# An Antibody Fv Against an Archaeal Copper-Exporting ATPase

An aspartate sits on a helix of our target, a copper-exporting ATPase from Archaea, with a valine on one side and an arginine one turn away. The starting antibody Fv reached this aspartate with its second heavy-chain loop.

Target sequence, possibly a single domain of the protein: MAKTVLKIEGMSCGMCSNKVDQFLKKVNKVTAVTVDLKKGTAEVIHDGAKDEDLIRAVVDAGYKAKVKKGLF

Starting Fv: VH: QVHLVQSGAEVKKPGASVKVSCKASGYTFTNYNVHWVRQAPGQRLEWMGWITHYYGTARYSQKFQDRVTITRDTSASTAYMELSSLRSEDTAVYYCALTDVLSESWALDIWGQGTMVTVSS VL: DIVMTQSPDSLAVSLGERATINCKSSQNLSDSDFGPHYFAWYQQKPGQPPKLLFYWASTRASGVPDRFSGSGSGTDFTLTISSLQAEDVAVYYCHQSDGLVYTFGGGTKVEIK

In silico complex, binder last:
């Protein structure tokens, strides 16, 4: 299992984080998602999901996203 | 290379609706979000909204949100913008434009040729 | 919405001279975790769609001549044409994509004096 952390802009409320969570969980090979509203991040546990598909899911939820380089 | 071709010019009466199409040819339509931007004669560019590629999530500027609907047909590589309750001030050129979902630029780097919509009584 | 204010509205410059266009945003544009500013310049010639010149305020788009330069940060941005050519007659627009709603400046028309 791999972990990918996404940085997400514009996610400011609980409904926003639920939408991001739901859209990321639809991505093939994703097994778990943890969204952190305060940090503006999503931690994605997966079995080989492509970064592009994870980014597309968050963008489809209505937010900008990129893979976070380095954990801090 | 991605190319955008828009539907032809339209003449409409006040109160009608118009639906403009934007067809992408070339690679990987799924990599792009489609934006709609209009420009009245001699006026500034005005962003109307966008639609995302795979799930079709649309977002609109507040000015247009009550009258505009942005949709897409992924099997046809085509996005649509429909503007209802047309007024004479809606006379403009309507552009589609793309942002690359994977680009961190978030700039509109590919534009359609524009579609003139004329609203006259 | 973020308001983008361009100055001047129009500019007449002799061939070979410098043209300077300014744009001010109503909010500080983001440049933290998502990299540089989400700010762009576009060129539009009559009867044509806009063409991207710069993104991230100062990064040149492909095919844009060296005489164009973009600079600025925060709320203040500048497009400079170091030596105006005849083909540079156009309207120039600044644009922000930092918020969820994208906005353009009012445009600056560049003409030959």
């Amino acid at each position: 299992m791999a972990k990918t952390v996404l940085k997400i802009e514009g996610m400011s409320c609980g409904m926003c984080s639920n939408k991001v969570d739901q859209f990321l969980k639809k991505v093939n090979k994703v097994t778990a998602v943890t969204v952190d509203l305060k940090k503006g991040t999503a931690e994605v546990i997966h079995d080989g999901a492509k970064d592009e598909d994870l980014i597309r899911a968050v963008v489809d939820a209505g937010y900008k996203a990129k893979v976070k380089k380095g954990l801090f | 290379q991605v190319h955008l071709v828009q539907s032809g010019a339209e003449v409409k009466k006040p109160g009608a609706s118009v639906k403009v199409s934007c067809k992408a040819s070339g690679y990987t339509f799924t990599n792009y979000n489609v934006h709609w931007v209009r420009q009245a004669p001699g006026q500034r560019l005005e962003w109307m909204g966008w639609i995302t590629h795979y799930y079709g999530t649309a977002r609109y500027s507040q000015k247009f949100q009550d009258r505009v609907t942005i949709t897409r047909d992924t099997s046809a590589s085509t996005a649509y913008m429909e503007l209802s309750s047309l007024r004479s001030e809606d006379t403009a050129v309507y552009y589609c434009a793309l942002t690359d979902v994977l680009s961190e630029s978030w700039a509109l780097d590919i534009w359609g040729q524009g579609t003139m919509v004329t609203v006259s009584s | 919405d973020i308001v983008m204010t361009q100055s001047p509205d129009s500019l007449a410059v002799s061939l070979g001279e410098r043209a300077t266009i300014n744009c001010k945003s109503s909010q500080n544009l983001s440049d933290s975790d998502f990299g540089p500013h989400y700010f762009a310049w576009y060129q539009q010639k009559p009867g044509q769609p806009p063409k991207l010149l710069f993104y991230w305020a100062s990064t040149r788009a492909s095919g844009v001549p060296d005489r164009f330069s973009g600079s600025g940060s925060g709320t203040d941005f500048t497009l400079t044409i170091s030596s105006l050519q005849a083909e540079d007659v156009a309207v120039y627009y600044c644009h922000q994509s930092d918020g969820l709603v994208y906005t353009f400046g009012g445009g600056t028309k560049v003409e030959i004096k």

Every structure and outcome here came from computer prediction, and real binding may differ. Binder residues carry H: or L: for the heavy or light chain, target residues have no prefix, and numbering is sequential along each chain.

The aspartate is Asp60, which initially took hydrogen bonds from CDR-H2. CDR-H3 lay against Glu52, Ile55, Arg56 and Val59 of the same helix, while the light chain covered Lys7 to Glu9 and Lys64 to Lys66. Each round was compared with the parent sequence, the best design up to that point.

## CDR-H2 and the Asp60 helix

In round 1, H:Thr52Asn/H:His53Asp was predicted to be damaging. H:Thr52 had packed against Val59 and Asp60 and hydrogen-bonded to the latter, while H:His53 had no stable contact. The mutant could not be placed confidently on the target, so there were no new contacts to explain the result.

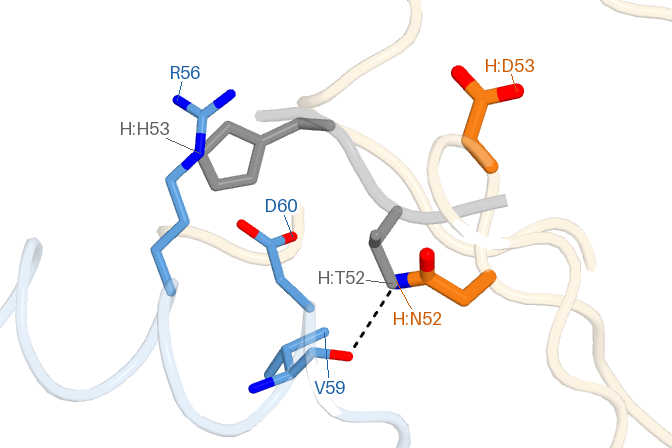
H:Thr52Asn/H:His53Asp near Arg56, Val59 and Asp60, with old side chains in gray, new ones in orange and target residues in blue. Each close-up shows one of several predicted models, with close polar atoms joined by dashes; the description keeps to bonds found in a majority of the models.

Round 2 combined H:His53Asp/H:Trp106Tyr and was predicted to be tolerated, with no clear gain. H:Asp53 formed a salt bridge with Arg56. In CDR-H3, the tyrosine kept the tryptophan's packing on Lys64, lost Val59 and hydrogen-bonded to the Ala65 backbone. Gains and losses may have cancelled, and the parent sequence stayed.

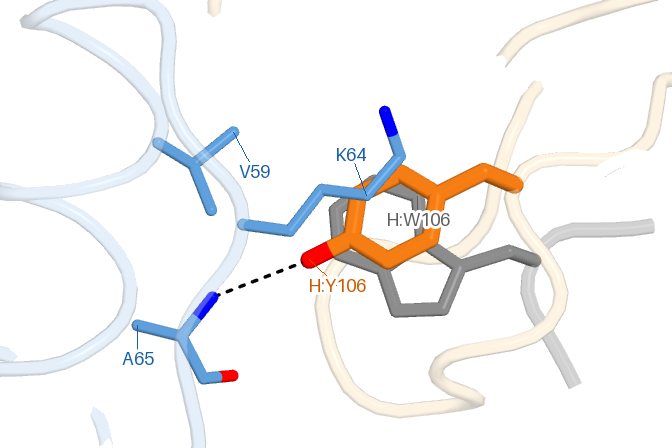
H:Trp106Tyr with Val59, Lys64 and Ala65.

H:His53Arg, alone in round 3, was expected to reduce affinity. Although the histidine had made no lasting contact, its replacement left the model without a reliable pose. A long, positive side chain may be unwelcome so near Arg56.

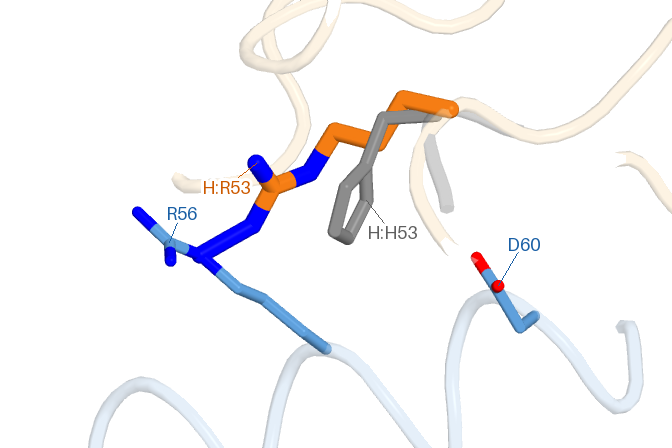
H:His53Arg with Arg56 and Asp60.

Round 4 brought H:Thr52Gly/L:Tyr38Thr, which was expected to enhance affinity. Glycine gave up the threonine's packing and hydrogen bond and only grazed Asp60, while L:38 remained marginal, brushing Glu9 and now Lys64. The gains lay nearby: H:Trp50 met Gly62, H:Tyr54 met Val27, and the H:Thr30 backbone bonded to Arg56, although H:Val101 lost that arginine. Smaller residues may have let the loops settle differently, but neither mutation could be credited alone. This became the parent sequence.

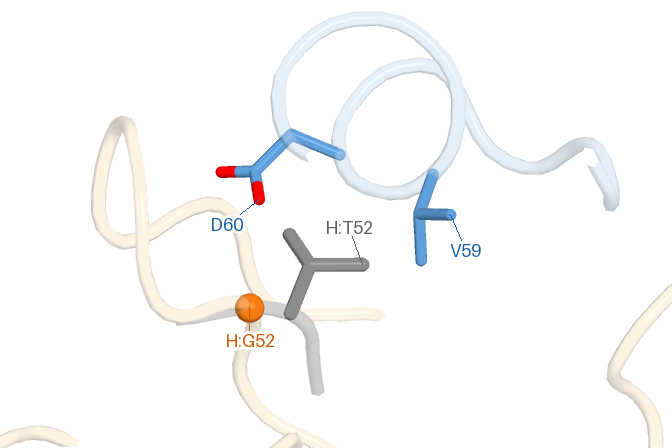
H:Thr52Gly with Val59 and Asp60.

## Aromatic side chains across the site

For H:Tyr54Leu/H:Trp106Phe, in round 5, the prediction was a large reduction in affinity. H:Tyr54 had spread over Val27, Asp53, Arg56 and Ala57, with a backbone hydrogen bond to Asp60, and H:Trp106 had covered Val59 and Lys64. No trustworthy pose remained. Shrinking both side chains plausibly removed too much contact surface, though their shares were unknown.

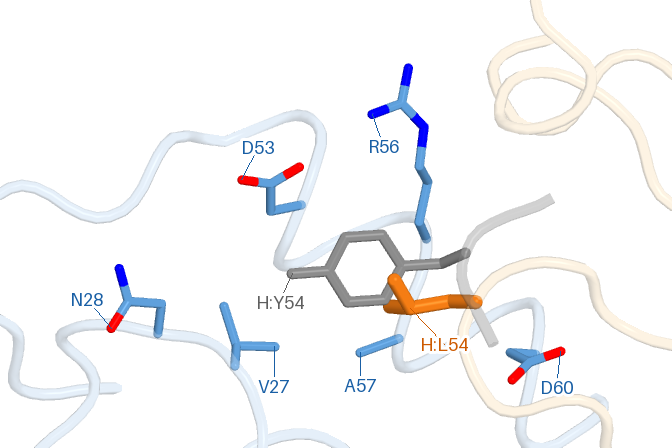
H:Tyr54Leu with Val27, Asn28, Asp53, Arg56, Ala57 and Asp60.

Round 6, H:Tyr55Met/L:Phe34Leu, was predicted to be damaging. Methionine preserved the packing on Phe23, Lys26, Ala57 and Asp60 but lacked the tyrosine's hydrogen bond to the Phe23 backbone. Leucine kept most of the phenylalanine's neighbours, losing Ile8. L:Ser32 gained a bond to Glu9, but H:Thr57 lost its bonds to Asp60 and H:Glu104 its salt bridge with Lys66. Hydrophobicity alone seemed an incomplete substitute for at least one ring.

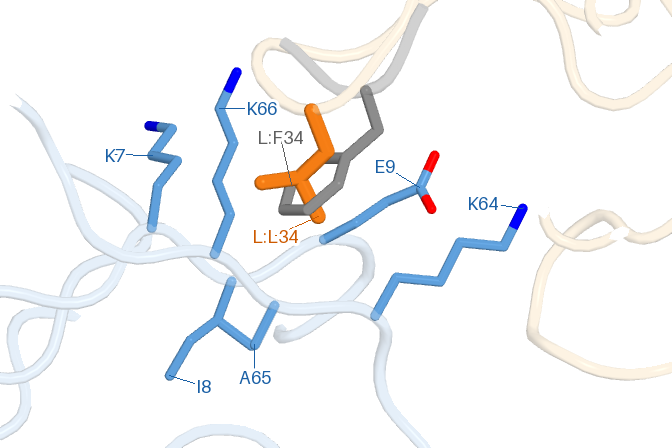
L:Phe34Leu with Lys7, Ile8, Glu9, Lys64, Ala65 and Lys66.

## Around Glu9 and Lys64

Affinity was expected to fall with L:Thr38Gln/L:Leu100Glu in round 7. The glutamine packed against Lys64 and hydrogen-bonded to it. However, L:Leu100 had rested on Gly62, Tyr63 and Lys64, and glutamate made no consistent contact there. Hydrogen bonds from L:Ser97 to Lys64 and H:Thr57 to Asp60 also went. The lost nonpolar packing was a likely cause, since a nearby lysine does not guarantee a carboxylate a partner.

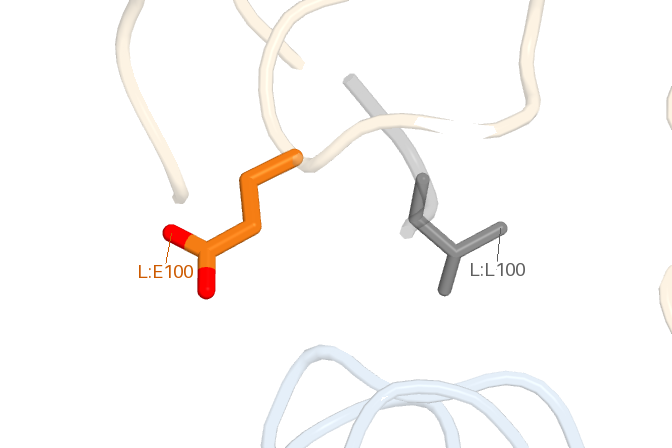
L:Leu100Glu, with the old binder superimposed on the new pose and no target residue near enough to draw.

In round 8, H:Trp106Tyr/L:Asp98Leu was predicted to be advantageous. The tyrosine again traded Val59 for a bond to the Ala65 backbone, and L:Leu100 now reached Val59. L:Asp98 had placed a negative charge close to Glu9, whereas leucine packed against it. H:Glu104 went from a salt bridge with Lys66 to simple packing. Relief of charge repulsion was an attractive explanation, but neither mutation was tested alone. Both entered the parent sequence.

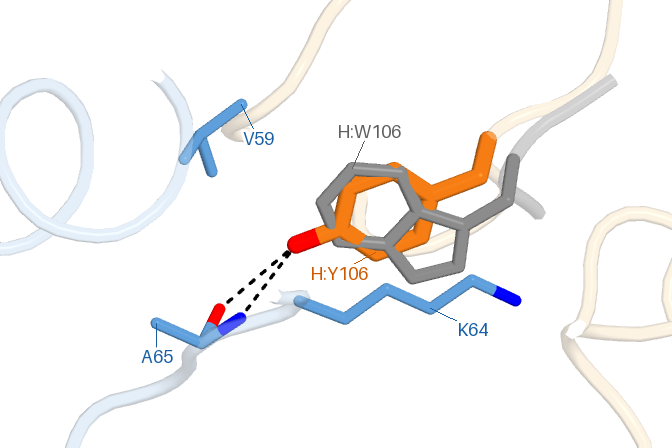
H:Trp106Tyr with Val59, Lys64 and Ala65.

L:Phe34His followed in round 9 and was expected to reduce affinity. Phenylalanine had spanned Lys7, Ile8, Glu9, Lys64, Ala65 and Lys66, while histidine held only Lys66. L:Gly99 also lost its backbone bond to Glu9, and L:Leu100 lost Val59. Lysine and glutamate have nonpolar stems, which probably suited the larger, less polar ring.

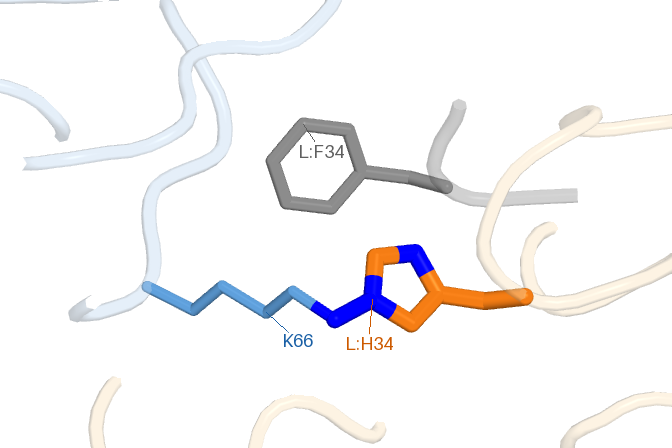
L:Phe34His with Lys66, the old binder superimposed on the new pose.

## Along the helical face

Round 10 introduced H:Leu102Trp, predicted to be damaging. Tryptophan retained the leucine's packing on Glu52 and Ile55 and added Asp51, while H:His53 came against Arg56. The contacts did not explain this outcome: touching more of the target was not enough.

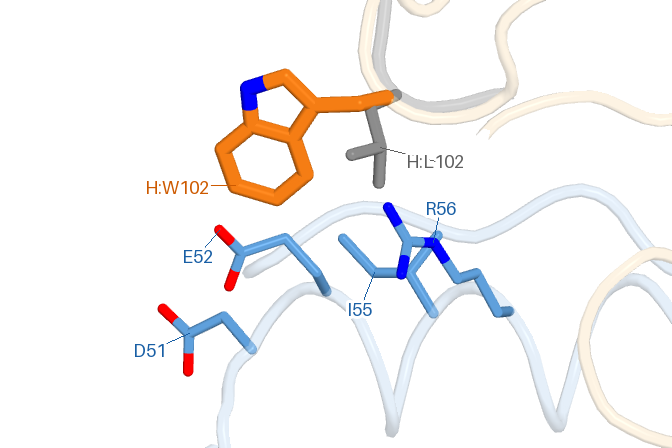
H:Leu102Trp with Asp51, Glu52, Ile55 and Arg56.

H:Tyr55Arg/L:Thr38Arg, in round 11, was predicted to be severely damaging. H:Arg55 kept the backbone bond to Asp60 but lost the tyrosine's packing and its bond to Phe23, and it sat near the positive Lys26. L:Arg38 formed a salt bridge with Glu9 at the price of approaching Lys64. H:Tyr54 also slipped off Asp53 and Ala57. Repulsion and lost packing probably outweighed the gains, which included H:Arg59 reaching Gly62.

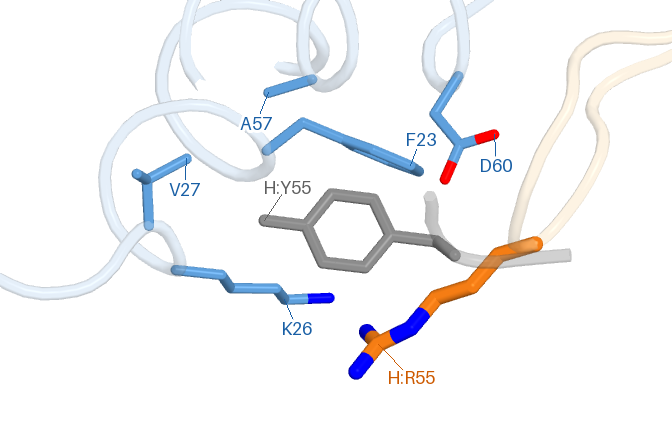
H:Tyr55Arg with Phe23, Lys26, Val27, Ala57 and Asp60.

Round 12 isolated that heavy-chain position with H:Tyr55Asn, and affinity was expected to drop. Asparagine still touched Phe23 and Asp60 but lost Lys26, Ala57 and the bond to the Phe23 backbone. H:Gly56 and H:Thr57 lost their hydrogen bonds to Asp60 as well. Together with the methionine and arginine variants, this suggested that the tyrosine both covered the patch and steadied the loop.

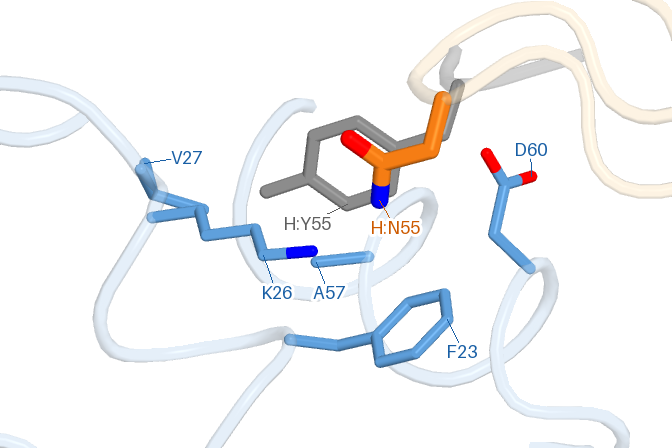
H:Tyr55Asn with Phe23, Lys26, Val27, Ala57 and Asp60.

Next door, H:Gly56Glu was predicted to be tolerated in round 13, leaving things about level. The backbone bond to Asp60 survived, and the new side chain added no contact, while H:Thr30 lost its bond to Arg56. This position appeared to work through its main chain. The parent sequence kept glycine.

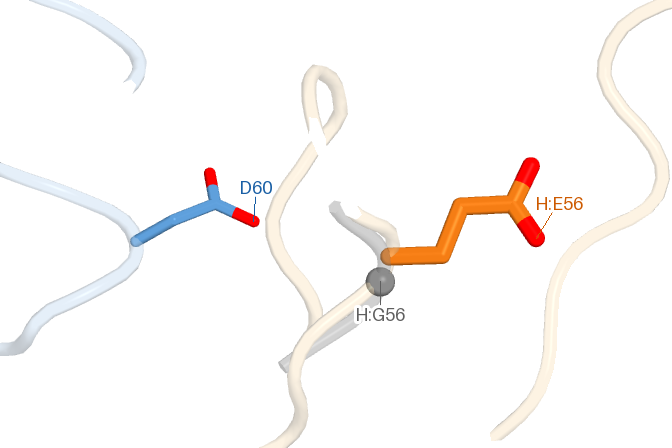
H:Gly56Glu with Asp60.

## The strands and the Asp60 loop contacts

With L:Phe34Asp, round 14 was expected to reduce affinity. Despite the surrounding lysines, aspartate found no stable partner and retained none of the ring's packing. L:Asp33 lost its packing and salt bridge with Lys7, and L:Gly99 its bond to Glu9, although H:His53 gained a backbone bond to Asp60. As with histidine, the patch seemed to need nonpolar coverage.

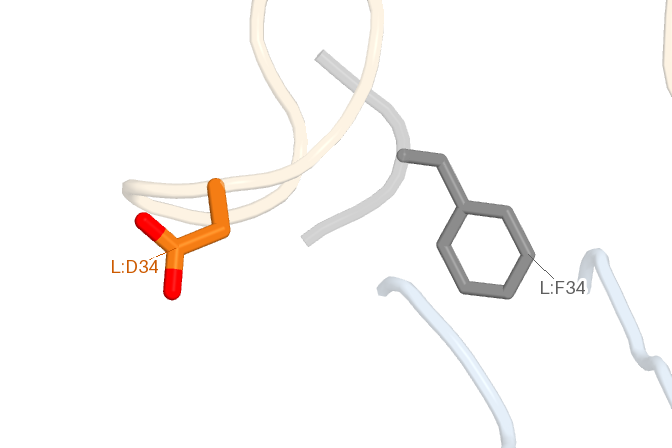
L:Phe34Asp, with the old binder superimposed on the new pose and no target residue near enough to draw.

In round 15, H:His53Ala was predicted to be advantageous. Histidine had only skimmed Asp60, whereas alanine made a backbone hydrogen bond to it. A small side chain may have let the main chain approach, consistent with the poor showing of arginine and the mixed results of the aspartate pairs. This mutation was kept.

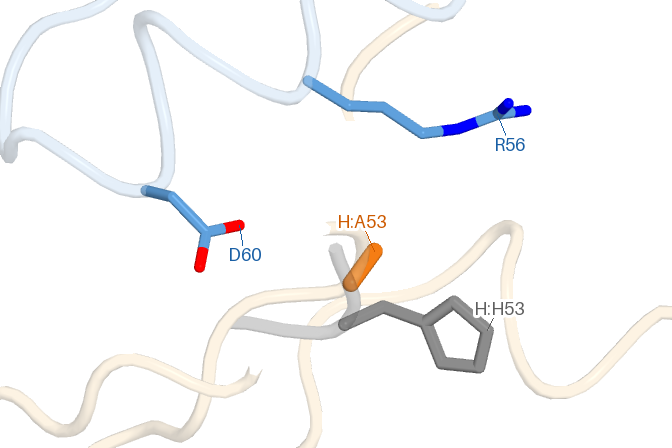
H:His53Ala with Arg56 and Asp60.

## What the target wants

The best design overall came from round 15 and carried H:Thr52Gly/H:His53Ala/H:Trp106Tyr/L:Tyr38Thr/L:Asp98Leu. Its interface was modelled confidently, and it was expected to have much higher affinity than the starting Fv.

Final Fv: VH: QVHLVQSGAEVKKPGASVKVSCKASGYTFTNYNVHWVRQAPGQRLEWMGWIGAYYGTARYSQKFQDRVTITRDTSASTAYMELSSLRSEDTAVYYCALTDVLSESYALDIWGQGTMVTVSS VL: DIVMTQSPDSLAVSLGERATINCKSSQNLSDSDFGPHTFAWYQQKPGQPPKLLFYWASTRASGVPDRFSGSGSGTDFTLTISSLQAEDVAVYYCHQSLGLVYTFGGGTKVEIK

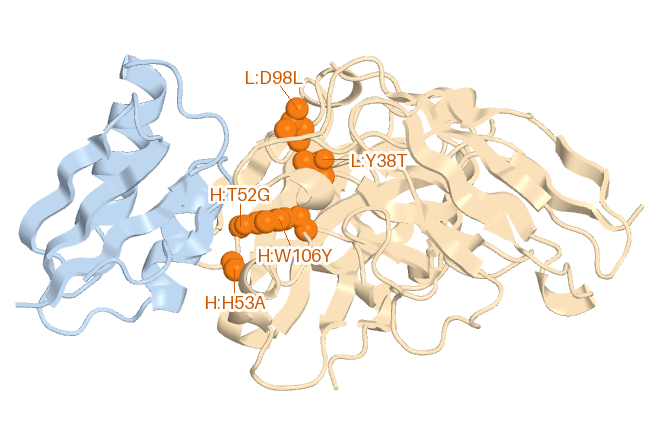
The whole final complex, with the target in pale blue, the binder in pale orange and side chains that differ from the start as orange spheres.

The predictions favored surrounding Asp60 with backbone hydrogen bonds from H:53 through H:57, supported by the H:Thr57 side chain. They favored alanine at H:53 and, as part of a pair, glycine at H:52, while H:56 accepted glutamate. Tyrosine was preferred at H:55, against Phe23 and Lys26. H:Tyr54 covered Val27, Arg56 and Ala57, although it was only replaced alongside another mutation.

On the strands, the predictions favored phenylalanine at L:34, across Lys7 to Glu9 and Lys64 to Lys66. Evidence from paired mutations supported leucine at L:100 over Gly62 and Tyr63, an uncharged L:98 near Glu9, and tyrosine at H:106 bonding to Ala65. At H:102, leucine was preferred to tryptophan.

The models argued against placing arginine near Arg56, Lys26 or Lys64, and against trading nonpolar packing for acidic side chains merely because lysines were close. For all its charge, this surface was predicted to favor well-fitted rings and backbone hydrogen bonds over added charged residues.